Biochemist: The target is an archaeal GIY-YIG nuclease family protein: MEKDEIIKEIENRVNSAKEKKYTIWTIGITDNLKRRKKEHDNPKHWKDWKADTEEIARNVEKHFLDKRMKGDTGGGDTPNYVYIF

The starting binder is an antibody Fv: VH: DVQLQESGPSLVKPSQTLSLTCSVTGDSVTSNLWSWIRKFPGNRLEYMGFVYYSGEVYYNPSLKSRISITRDTSKNQYYLDLNSVTTEDTATYYCANVQGEYWGQGTLVTVSA VL: DIVLTQSPATLSVTPGNSVSLSCRASQSVYFKLHWYQQKSHESPRLLIKYASILESGIPSRFSGSGSGTDFTLSINSVETEDFGMYFCQQINKLPLTFGGGTKLEIK

Here is the predicted structure of the unmutated complex.
Amino acid sequence: MEKDEIIKEIENRVNSAKEKKYTIWTIGITDNLKRRKKEHDNPKHWKDWKADTEEIARNVEKHFLDKRMKGDTGGGDTPNYVYIF
Amino acid sequence: DVQLQESGPSLVKPSQTLSLTCSVTGDSVTSNLWSWIRKFPGNRLEYMGFVYYSGEVYYNPSLKSRISITRDTSKNQYYLDLNSVTTEDTATYYCANVQGEYWGQGTLVTVSA
Amino acid sequence: DIVLTQSPATLSVTPGNSVSLSCRASQSVYFKLHWYQQKSHESPRLLIKYASILESGIPSRFSGSGSGTDFTLSINSVETEDFGMYFCQQINKLPLTFGGGTKLEIK
């Protein structure tokens, strides 16, 4: 997916919640969705997207960190998946 | 109001196991990524490891099989065990969350005969 | 491991003047760099997260900039309570690593 497509889908997800706040969401990137989801105890509201490039994933992550989403750590060597929970 | 407090011995003999407790109040030990960090004499900081929400643990490879991090959800505590210590393990030990928002006060552990 | 090199090791400044502290990474950490302050006998205090985001409760005289391998912490009009150690930390790749620190002291 392109950067703007992922941003729009995340915005729709945030705006569809009862509380339309960025600060209640965690955003991160990973090269392994299954491992990362398990590390976070399979969060109930987990959503993820595959970015076309690592650069796209990192730009999406930065965009929402600037909007005060909570961040995460690491992501592997070539993270091209974006997730929120 | 989240608070972290380290507890344990301040003096450990070489070859023994260094064991520390972090008591968490104001948050659950299952609701954050909780870590151990140490500061050596000379201001060098080392990130030792952390526990994921699932209870799985990341360990710094530099500590290899010497380190163990565990938690007790009923006591709202998590623990550090560092085996086979030497004088090079003398440091101030901190518990903290991975994002660095909350830190304990730190505890100096001296490894000496 | 990603090595963070902080410079200068010691920086002497008269209160009221502005300073910049450098952190350089051995490989790109993108924007995933935090800055901490640590005063004597205190725990580290998070100042700046993700290179440029000011932590809640931190005075606006602190700011962060940079991306990739070169990062700067700026203190506009240093106050007496600002003296102490400053550390950068990368959170891009495990193991998480810290810089060696810069000591900010009174001139």
């Amino acid at each position: 997916m392109e950067k703007d497509e992922i941003i729009k889908e995340i915005e729709n997800r945030v705006n569809s919640a009862k509380e339309k706040k960025y600060t209640i969401w965690t955003i991160g990137i990973t090269d392994n969705l299954k491992r990362r989801k398990k590390e976070h105890d399979n969060p109930k509201h987990w959503k993820d997207w595959k970015a076309d490039t690592e650069e796209i994933a990192r730009n999406v992550e930065k965009h929402f960190l600037d909007k005060r989403m909570k961040g995460d750590t690491g992501g592997g060597d070539t993270p091209n998946y974006v997730y929120i929970f | 109001d989240v608070q972290l407090q380290e507890s344990g011995p301040s003096l450990v003999k070489p070859s023994q196991t260094l064991s520390l407790t972090c008591s968490v109040t104001g948050d659950s030990v299952t609701s954050n990524l909780w870590s151990w960090i140490r500061k050596f004499p000379g201001n060098r900081l080392e990130y030792m490891g952390f526990v994921y929400y699932s209870g799985e643990v990341y360990y710094n490879p530099s500590l290899k099989s010497r380190i163990s991090i565990t938690r007790d959800t009923s006591k709202n505590q998590y623990y550090l065990d560092l085996n086979s210590v030497t004088t090079e393990d003398t440091a101030t030990y901190y518990c903290a969350n991975v994002q660095g928002e909350y830190w304990g006060q730190g505890t100096l552990v001296t490894v000496s005969a | 491991d990603i090595v963070l090199t902080q410079s200068p090791a010691t920086l002497s400044v008269t209160p009221g003047n502005s300073v910049s502290l450098s952190c350089r990474a051995s490989q790109s950490v993108y924007f995933k760099l935090h800055w901490y302050q640590q005063k004597s006998h205190e725990s580290p205090r998070l100042l700046i997260k993700y290179a440029s985001i000011l932590e809640s409760g931190i005075p606006s005289r602190f700011s962060g900039s940079g991306s990739g391998t070169d990062f700067t912490l700026s203190i506009n009009s240093v106050e007496t309570e600002d003296f102490g150690m400053y550390f950068c930390q990368q959170i891009n790749k495990l193991p998480l690593t810290f810089g060696g620190g810069t000591k900010l002291e009174i001139k």

Where do they meet?

Structural biologist: Structures and binding changes alike are computed, not measured in the lab. Numbering runs sequentially along each chain; HC and LC mark the antibody's heavy and light chains, and unmarked residues are the target's. HC CDR-H2 sits against Lys38 to Asp41. The LC covers the helical face bearing Arg58, Glu61, Lys62 and Leu65, and both chains reach the loop that follows, around Gly71 to Gly74.

Biochemist: True or false: tyrosine in place of HC Glu56, with valine in place of LC Ile53, would outperform the starting design.

Structural biologist: False, it is predicted to underperform, so the start remains the working design. HC Tyr56 hydrogen-bonds to Lys38, which the glutamate only grazed. But LC Val53, in CDR-L2, keeps Arg68 and loses Leu65, and that lost hydrophobic contact may outweigh the gain.

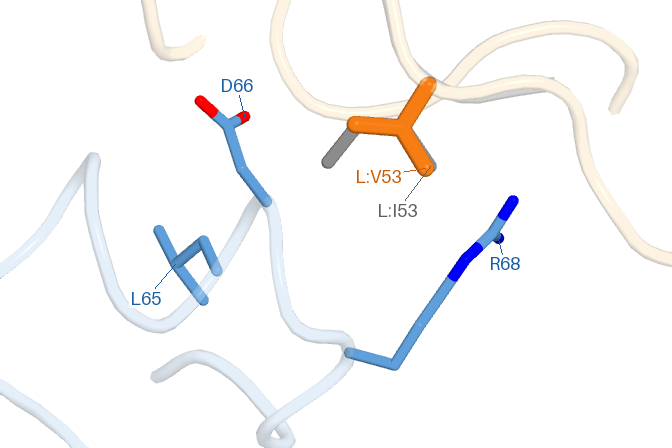
Valine in place of LC Ile53 near Leu65, Asp66 and Arg68, with the old side chain gray, the new orange and the target blue. Throughout, dashed lines are the polar contacts of just the one model drawn; the description keeps to bonds found in a majority of the models.

Biochemist: Would leucine in place of HC Ser54, with arginine in place of LC Tyr50, cost binding?

Structural biologist: Yes, heavily, by prediction, and no reliable pose emerges. HC Ser54 hydrogen-bonded to the Glu39 backbone, while LC Tyr50 lay against Leu65 and Gly71. Bulk at the first or charge at the second could be responsible.

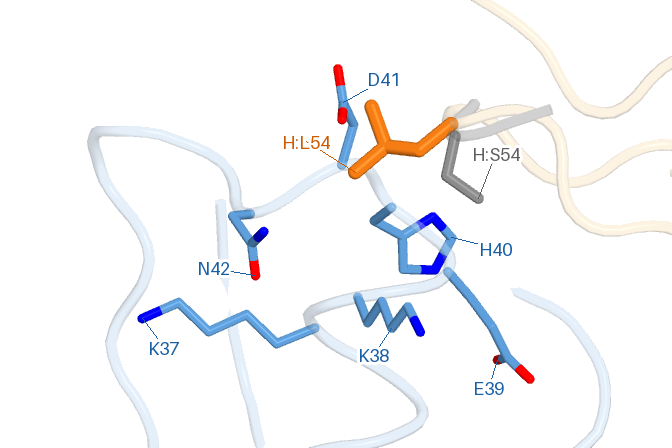
Leucine in place of HC Ser54, overlaid on the earlier pose beside Lys38, Glu39 and Asp41.

Biochemist: What happens with isoleucine in place of LC Leu54?

Structural biologist: Predicted binding stays level, and the working design stands. Both residues hydrogen-bond to Arg68 through their backbone, which presumably makes the swap immaterial.

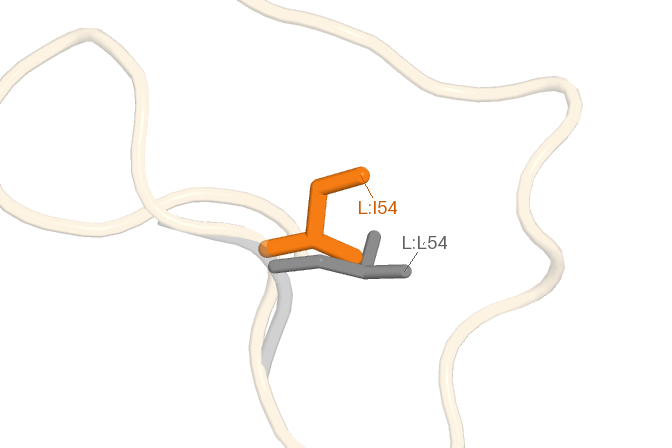
Isoleucine in place of LC Leu54, with no target residue close enough to draw.

Biochemist: Take leucine in place of LC Tyr50 and aspartate in place of LC Asn92. Does that mutant retain, exceed or fall short of the working design's binding?

Structural biologist: It is predicted to fall short. LC Asp92, in CDR-L3, turns a hydrogen bond with Arg58 into a salt bridge. However, LC Leu50 keeps only Leu65, and LC Ile53 and LC Leu54 lose their contacts, suggesting that the ring helps seat CDR-L2.

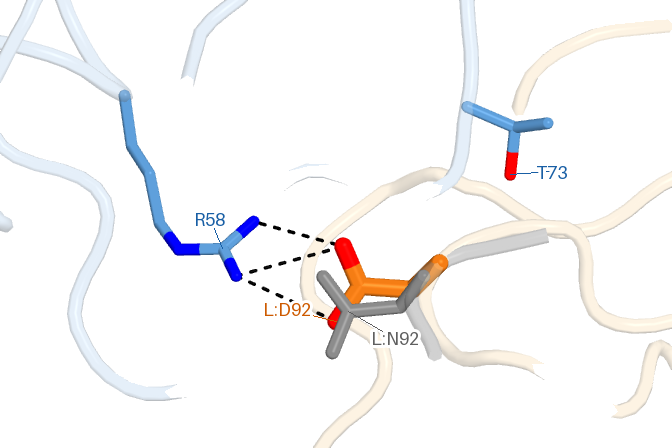
Aspartate in place of LC Asn92, with Arg58 and Thr73.

Biochemist: Weaker or stronger: tyrosine in place of LC Phe31, plus aspartate in place of LC Asn92?

Structural biologist: Stronger, as modelled, and this becomes the working design. LC Tyr31, in CDR-L1, still lies across Arg58, Glu61, Lys62 and Leu65, adding hydrogen bonds to Glu61 and the Arg58 backbone. LC Asp92 pairs with Arg58, and LC Lys93 now bonds to the Gly76 backbone. Both edits suit this charged helix, though their shares can't be separated.

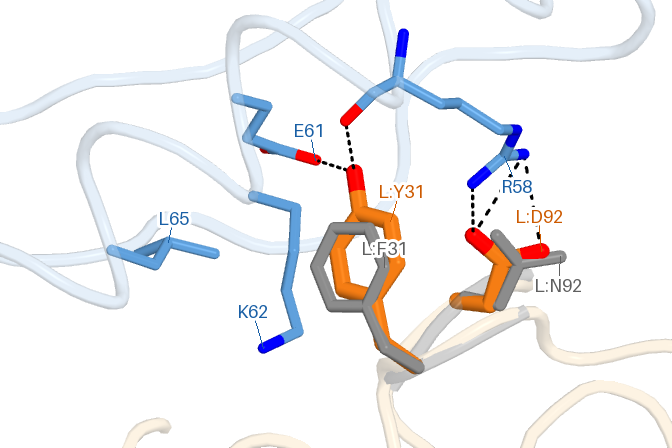
Tyrosine in place of LC Phe31 and aspartate in place of LC Asn92, with Arg58, Glu61, Lys62 and Leu65.

Biochemist: True or false: phenylalanine in place of LC Tyr31, with tryptophan in place of LC Leu96, would beat the working design.

Structural biologist: False, they tie in the prediction, so neither edit stays. The ring keeps its packing but loses its hydrogen bonds. LC Trp96 rests on Thr73, which leucine merely brushed, while HC Val98 and LC Ile91 let go of it. Either the hydroxyl matters little or the changes cancel.

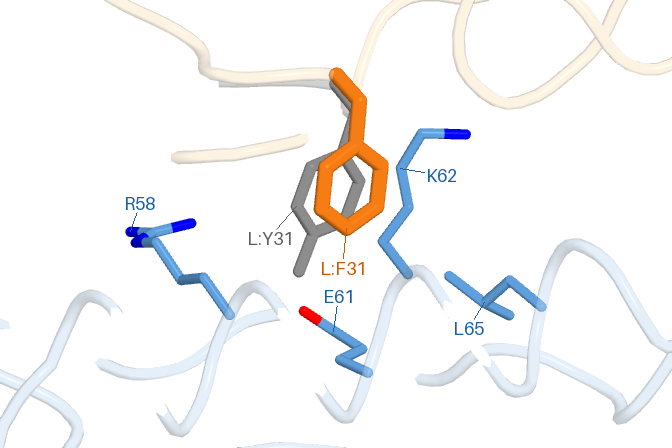
Phenylalanine in place of LC Tyr31, with Arg58, Glu61, Lys62 and Leu65.

Biochemist: Would arginine in place of LC Tyr31, with phenylalanine in place of LC Leu96, sacrifice binding?

Structural biologist: Yes, the predicted loss is large. LC Phe96 gains packing on Thr73, but of the ring's four partners LC Arg31 keeps only Lys62, a like charge. HC Ser54 also loses its bonds to Glu39. The helix seems to want an aromatic here.

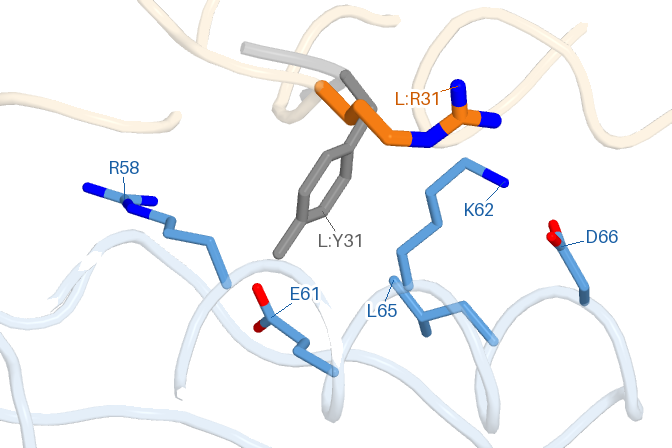
Arginine in place of LC Tyr31, with Arg58, Glu61, Lys62 and Leu65.

Biochemist: What about threonine in place of HC Ser54 and leucine in place of LC Ile53?

Structural biologist: Predicted binding deteriorates. HC Thr54 still touches Glu39 and Asp41 but loses serine's hydrogen bonds, perhaps because its methyl crowds the backbone. LC Leu53 keeps Leu65 and trades Arg68 for Asp66. Either edit could contribute.

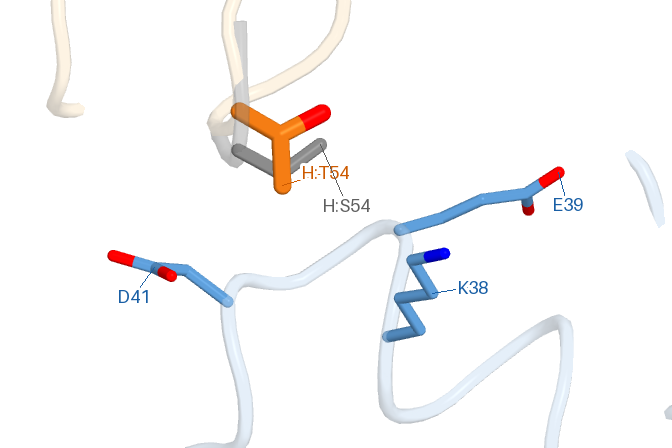
Threonine in place of HC Ser54, with Lys38, Glu39 and Asp41.

Biochemist: How does aspartate in place of HC Tyr52, with isoleucine in place of LC Tyr30, measure up to the working design?

Structural biologist: It falls far short in the prediction, with no trustworthy pose. The two rings rested on Glu39 and Arg58, respectively. Both are gone, and the aspartate might also repel Glu39.

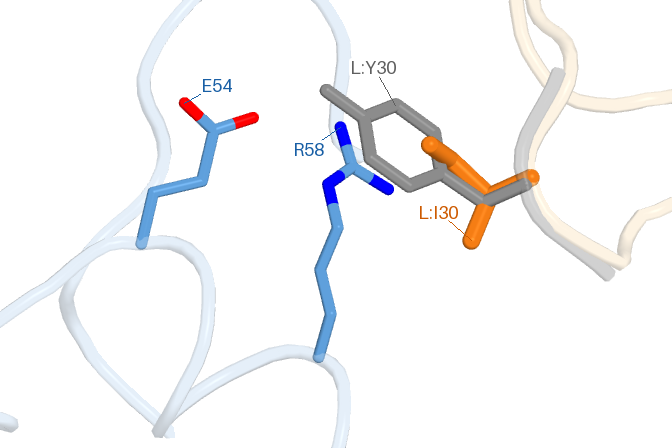
Isoleucine in place of LC Tyr30, with Glu54 and Arg58.

Biochemist: Weaker or stronger: leucine in place of LC Tyr30 and methionine in place of LC Leu54?

Structural biologist: Much weaker, as computed. LC Leu30 still touches Arg58, though without a flat ring for arginine to stack on. LC Met54 loses the backbone bond to Arg68, and LC Lys93 its bond to Gly76. These changes don't fully explain so large a drop.

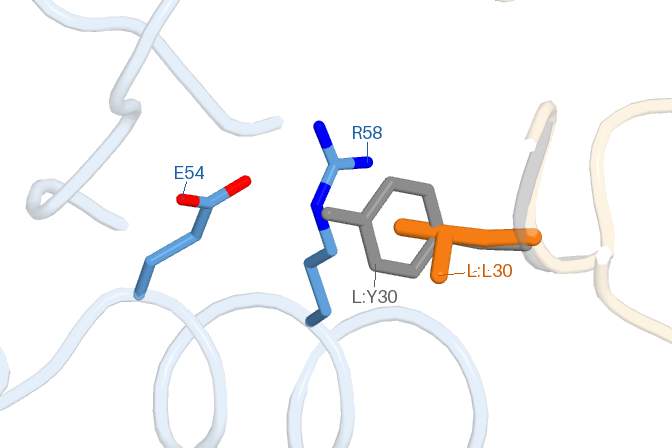
Leucine in place of LC Tyr30, with Glu54 and Arg58.

Biochemist: True or false: isoleucine in place of HC Tyr52, with histidine in place of LC Lys32, would come out ahead.

Structural biologist: False, it is predicted to trail badly. LC His32 removes a like charge near Arg58 but reduces the Glu61 salt bridge to a hydrogen bond. HC Ile52 still meets Glu39, yet HC Ser54 loses its bonds there. Both chains' grips appear to suffer.

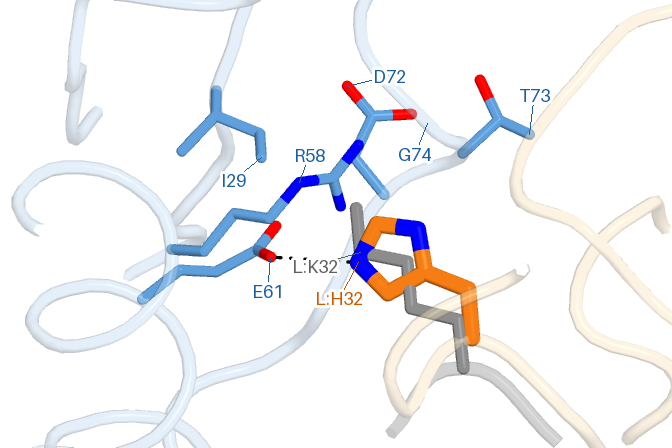
Histidine in place of LC Lys32, with Arg58, Glu61 and Thr73.

Biochemist: Would tyrosine in place of HC Ser54, with proline in place of LC Lys93, cost binding?

Structural biologist: Yes, a great deal is predicted to go. HC Tyr54 lies against Lys38, Glu39 and Asp41 without serine's hydrogen bonds. LC Pro93 gives up Gly76, and the neighbouring salt bridge to Arg58 disappears, possibly because proline reshapes the loop.

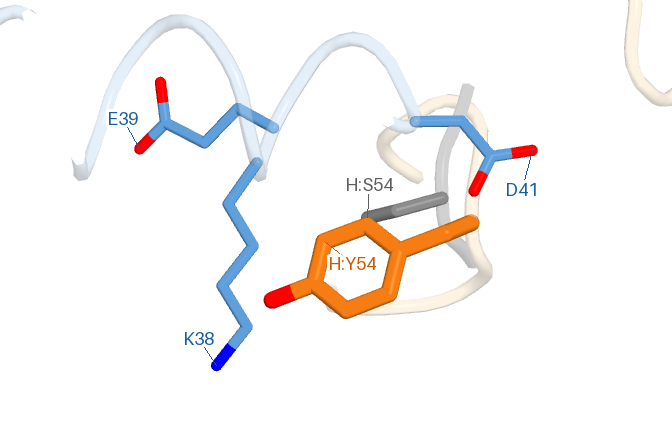
Tyrosine in place of HC Ser54, with Lys38, Glu39 and Asp41.

Biochemist: What happens with arginine in place of HC Gln99?

Structural biologist: Predicted binding improves, and the edit joins the working design. In the preceding design, this CDR-H3 glutamine only skims Gly71 to Thr73. Arginine packs against Lys70 and hydrogen-bonds to the Gly71 backbone, so its reach and hydrogen-bond donors probably suit the exposed loop.

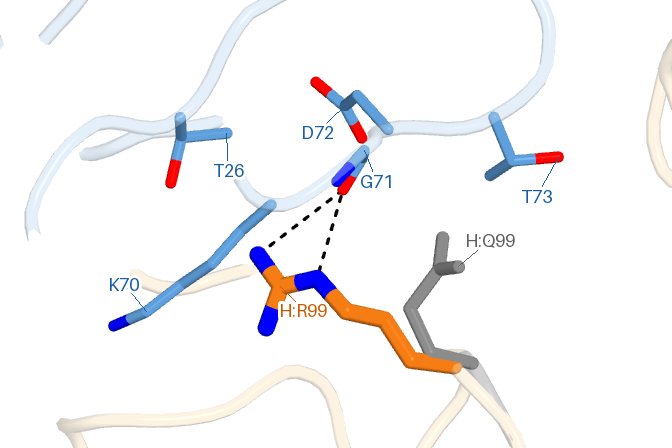
Arginine in place of HC Gln99, with Lys70, Gly71, Asp72 and Thr73.

Biochemist: Does leucine in place of both HC Ser54 and HC Glu56 match, exceed or fall short of that?

Structural biologist: It falls far short, by prediction. HC Leu54 keeps only Asp41, abandoning Glu39, and HC Leu56 finds no stable partner. Losing serine's hydrogen bonds is again a likely cause.

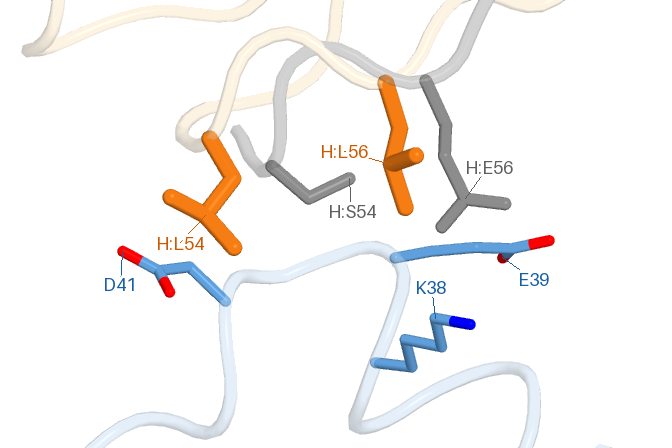
Leucine in place of both HC Ser54 and HC Glu56, with Lys38, Glu39 and Asp41.

Biochemist: Weaker or stronger: phenylalanine in place of HC Tyr52 and isoleucine in place of HC Glu56?

Structural biologist: Stronger, as modelled, and both edits are kept. HC Phe52 adds His40 to its Glu39 contact, HC Ile56 packs against Lys38 and Glu39 where glutamate hardly reached, and HC Ser54 gains a bond to the Lys38 backbone. Together they plausibly cover those side chains' nonpolar stems while removing a negative charge near Glu39.

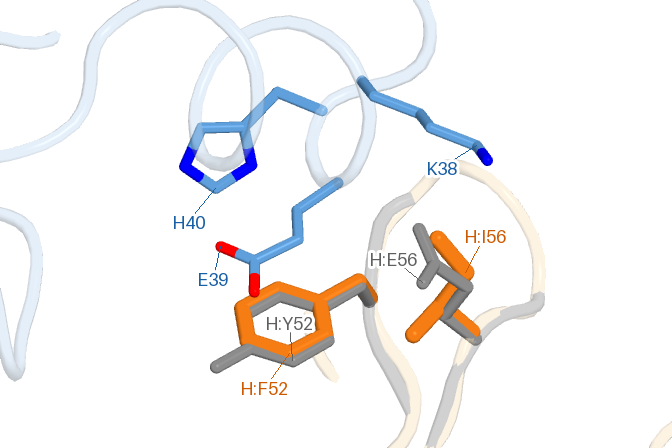
Phenylalanine in place of HC Tyr52 and isoleucine in place of HC Glu56, with Lys38, Glu39 and His40.

Biochemist: Which design is best overall?

Structural biologist: That one, carrying HC Phe52, HC Ile56, HC Arg99, LC Tyr31 and LC Asp92. Its interface is confidently modelled and its predicted binding far exceeds the start's: VH: DVQLQESGPSLVKPSQTLSLTCSVTGDSVTSNLWSWIRKFPGNRLEYMGFVFYSGIVYYNPSLKSRISITRDTSKNQYYLDLNSVTTEDTATYYCANVRGEYWGQGTLVTVSA VL: DIVLTQSPATLSVTPGNSVSLSCRASQSVYYKLHWYQQKSHESPRLLIKYASILESGIPSRFSGSGSGTDFTLSINSVETEDFGMYFCQQIDKLPLTFGGGTKLEIK

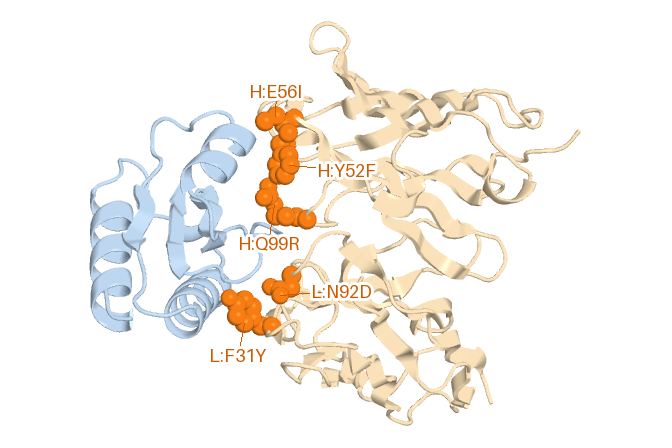
The final complex, target pale blue and binder pale orange, with side chains that differ from the start as orange spheres.

Biochemist: So what does this target want?

Structural biologist: Around Glu39, the predictions favor a small, hydrogen-bonding serine at HC 54, flanked by phenylalanine at HC 52 and isoleucine at HC 56. On the Arg58 helix, they favor aromatics at LC 30, 31 and 50, isoleucine at LC 53 against Leu65, and salt bridges from LC Lys32 to Glu61 and LC Asp92 to Arg58. The Gly71 loop suits arginine at HC 99.

They disfavor anything larger than serine at HC 54, losing those aromatic rings, positive charge at LC 31 and proline at LC 93. Most of that evidence comes from paired edits, so only HC Arg99 has a predicted gain that is clearly its own.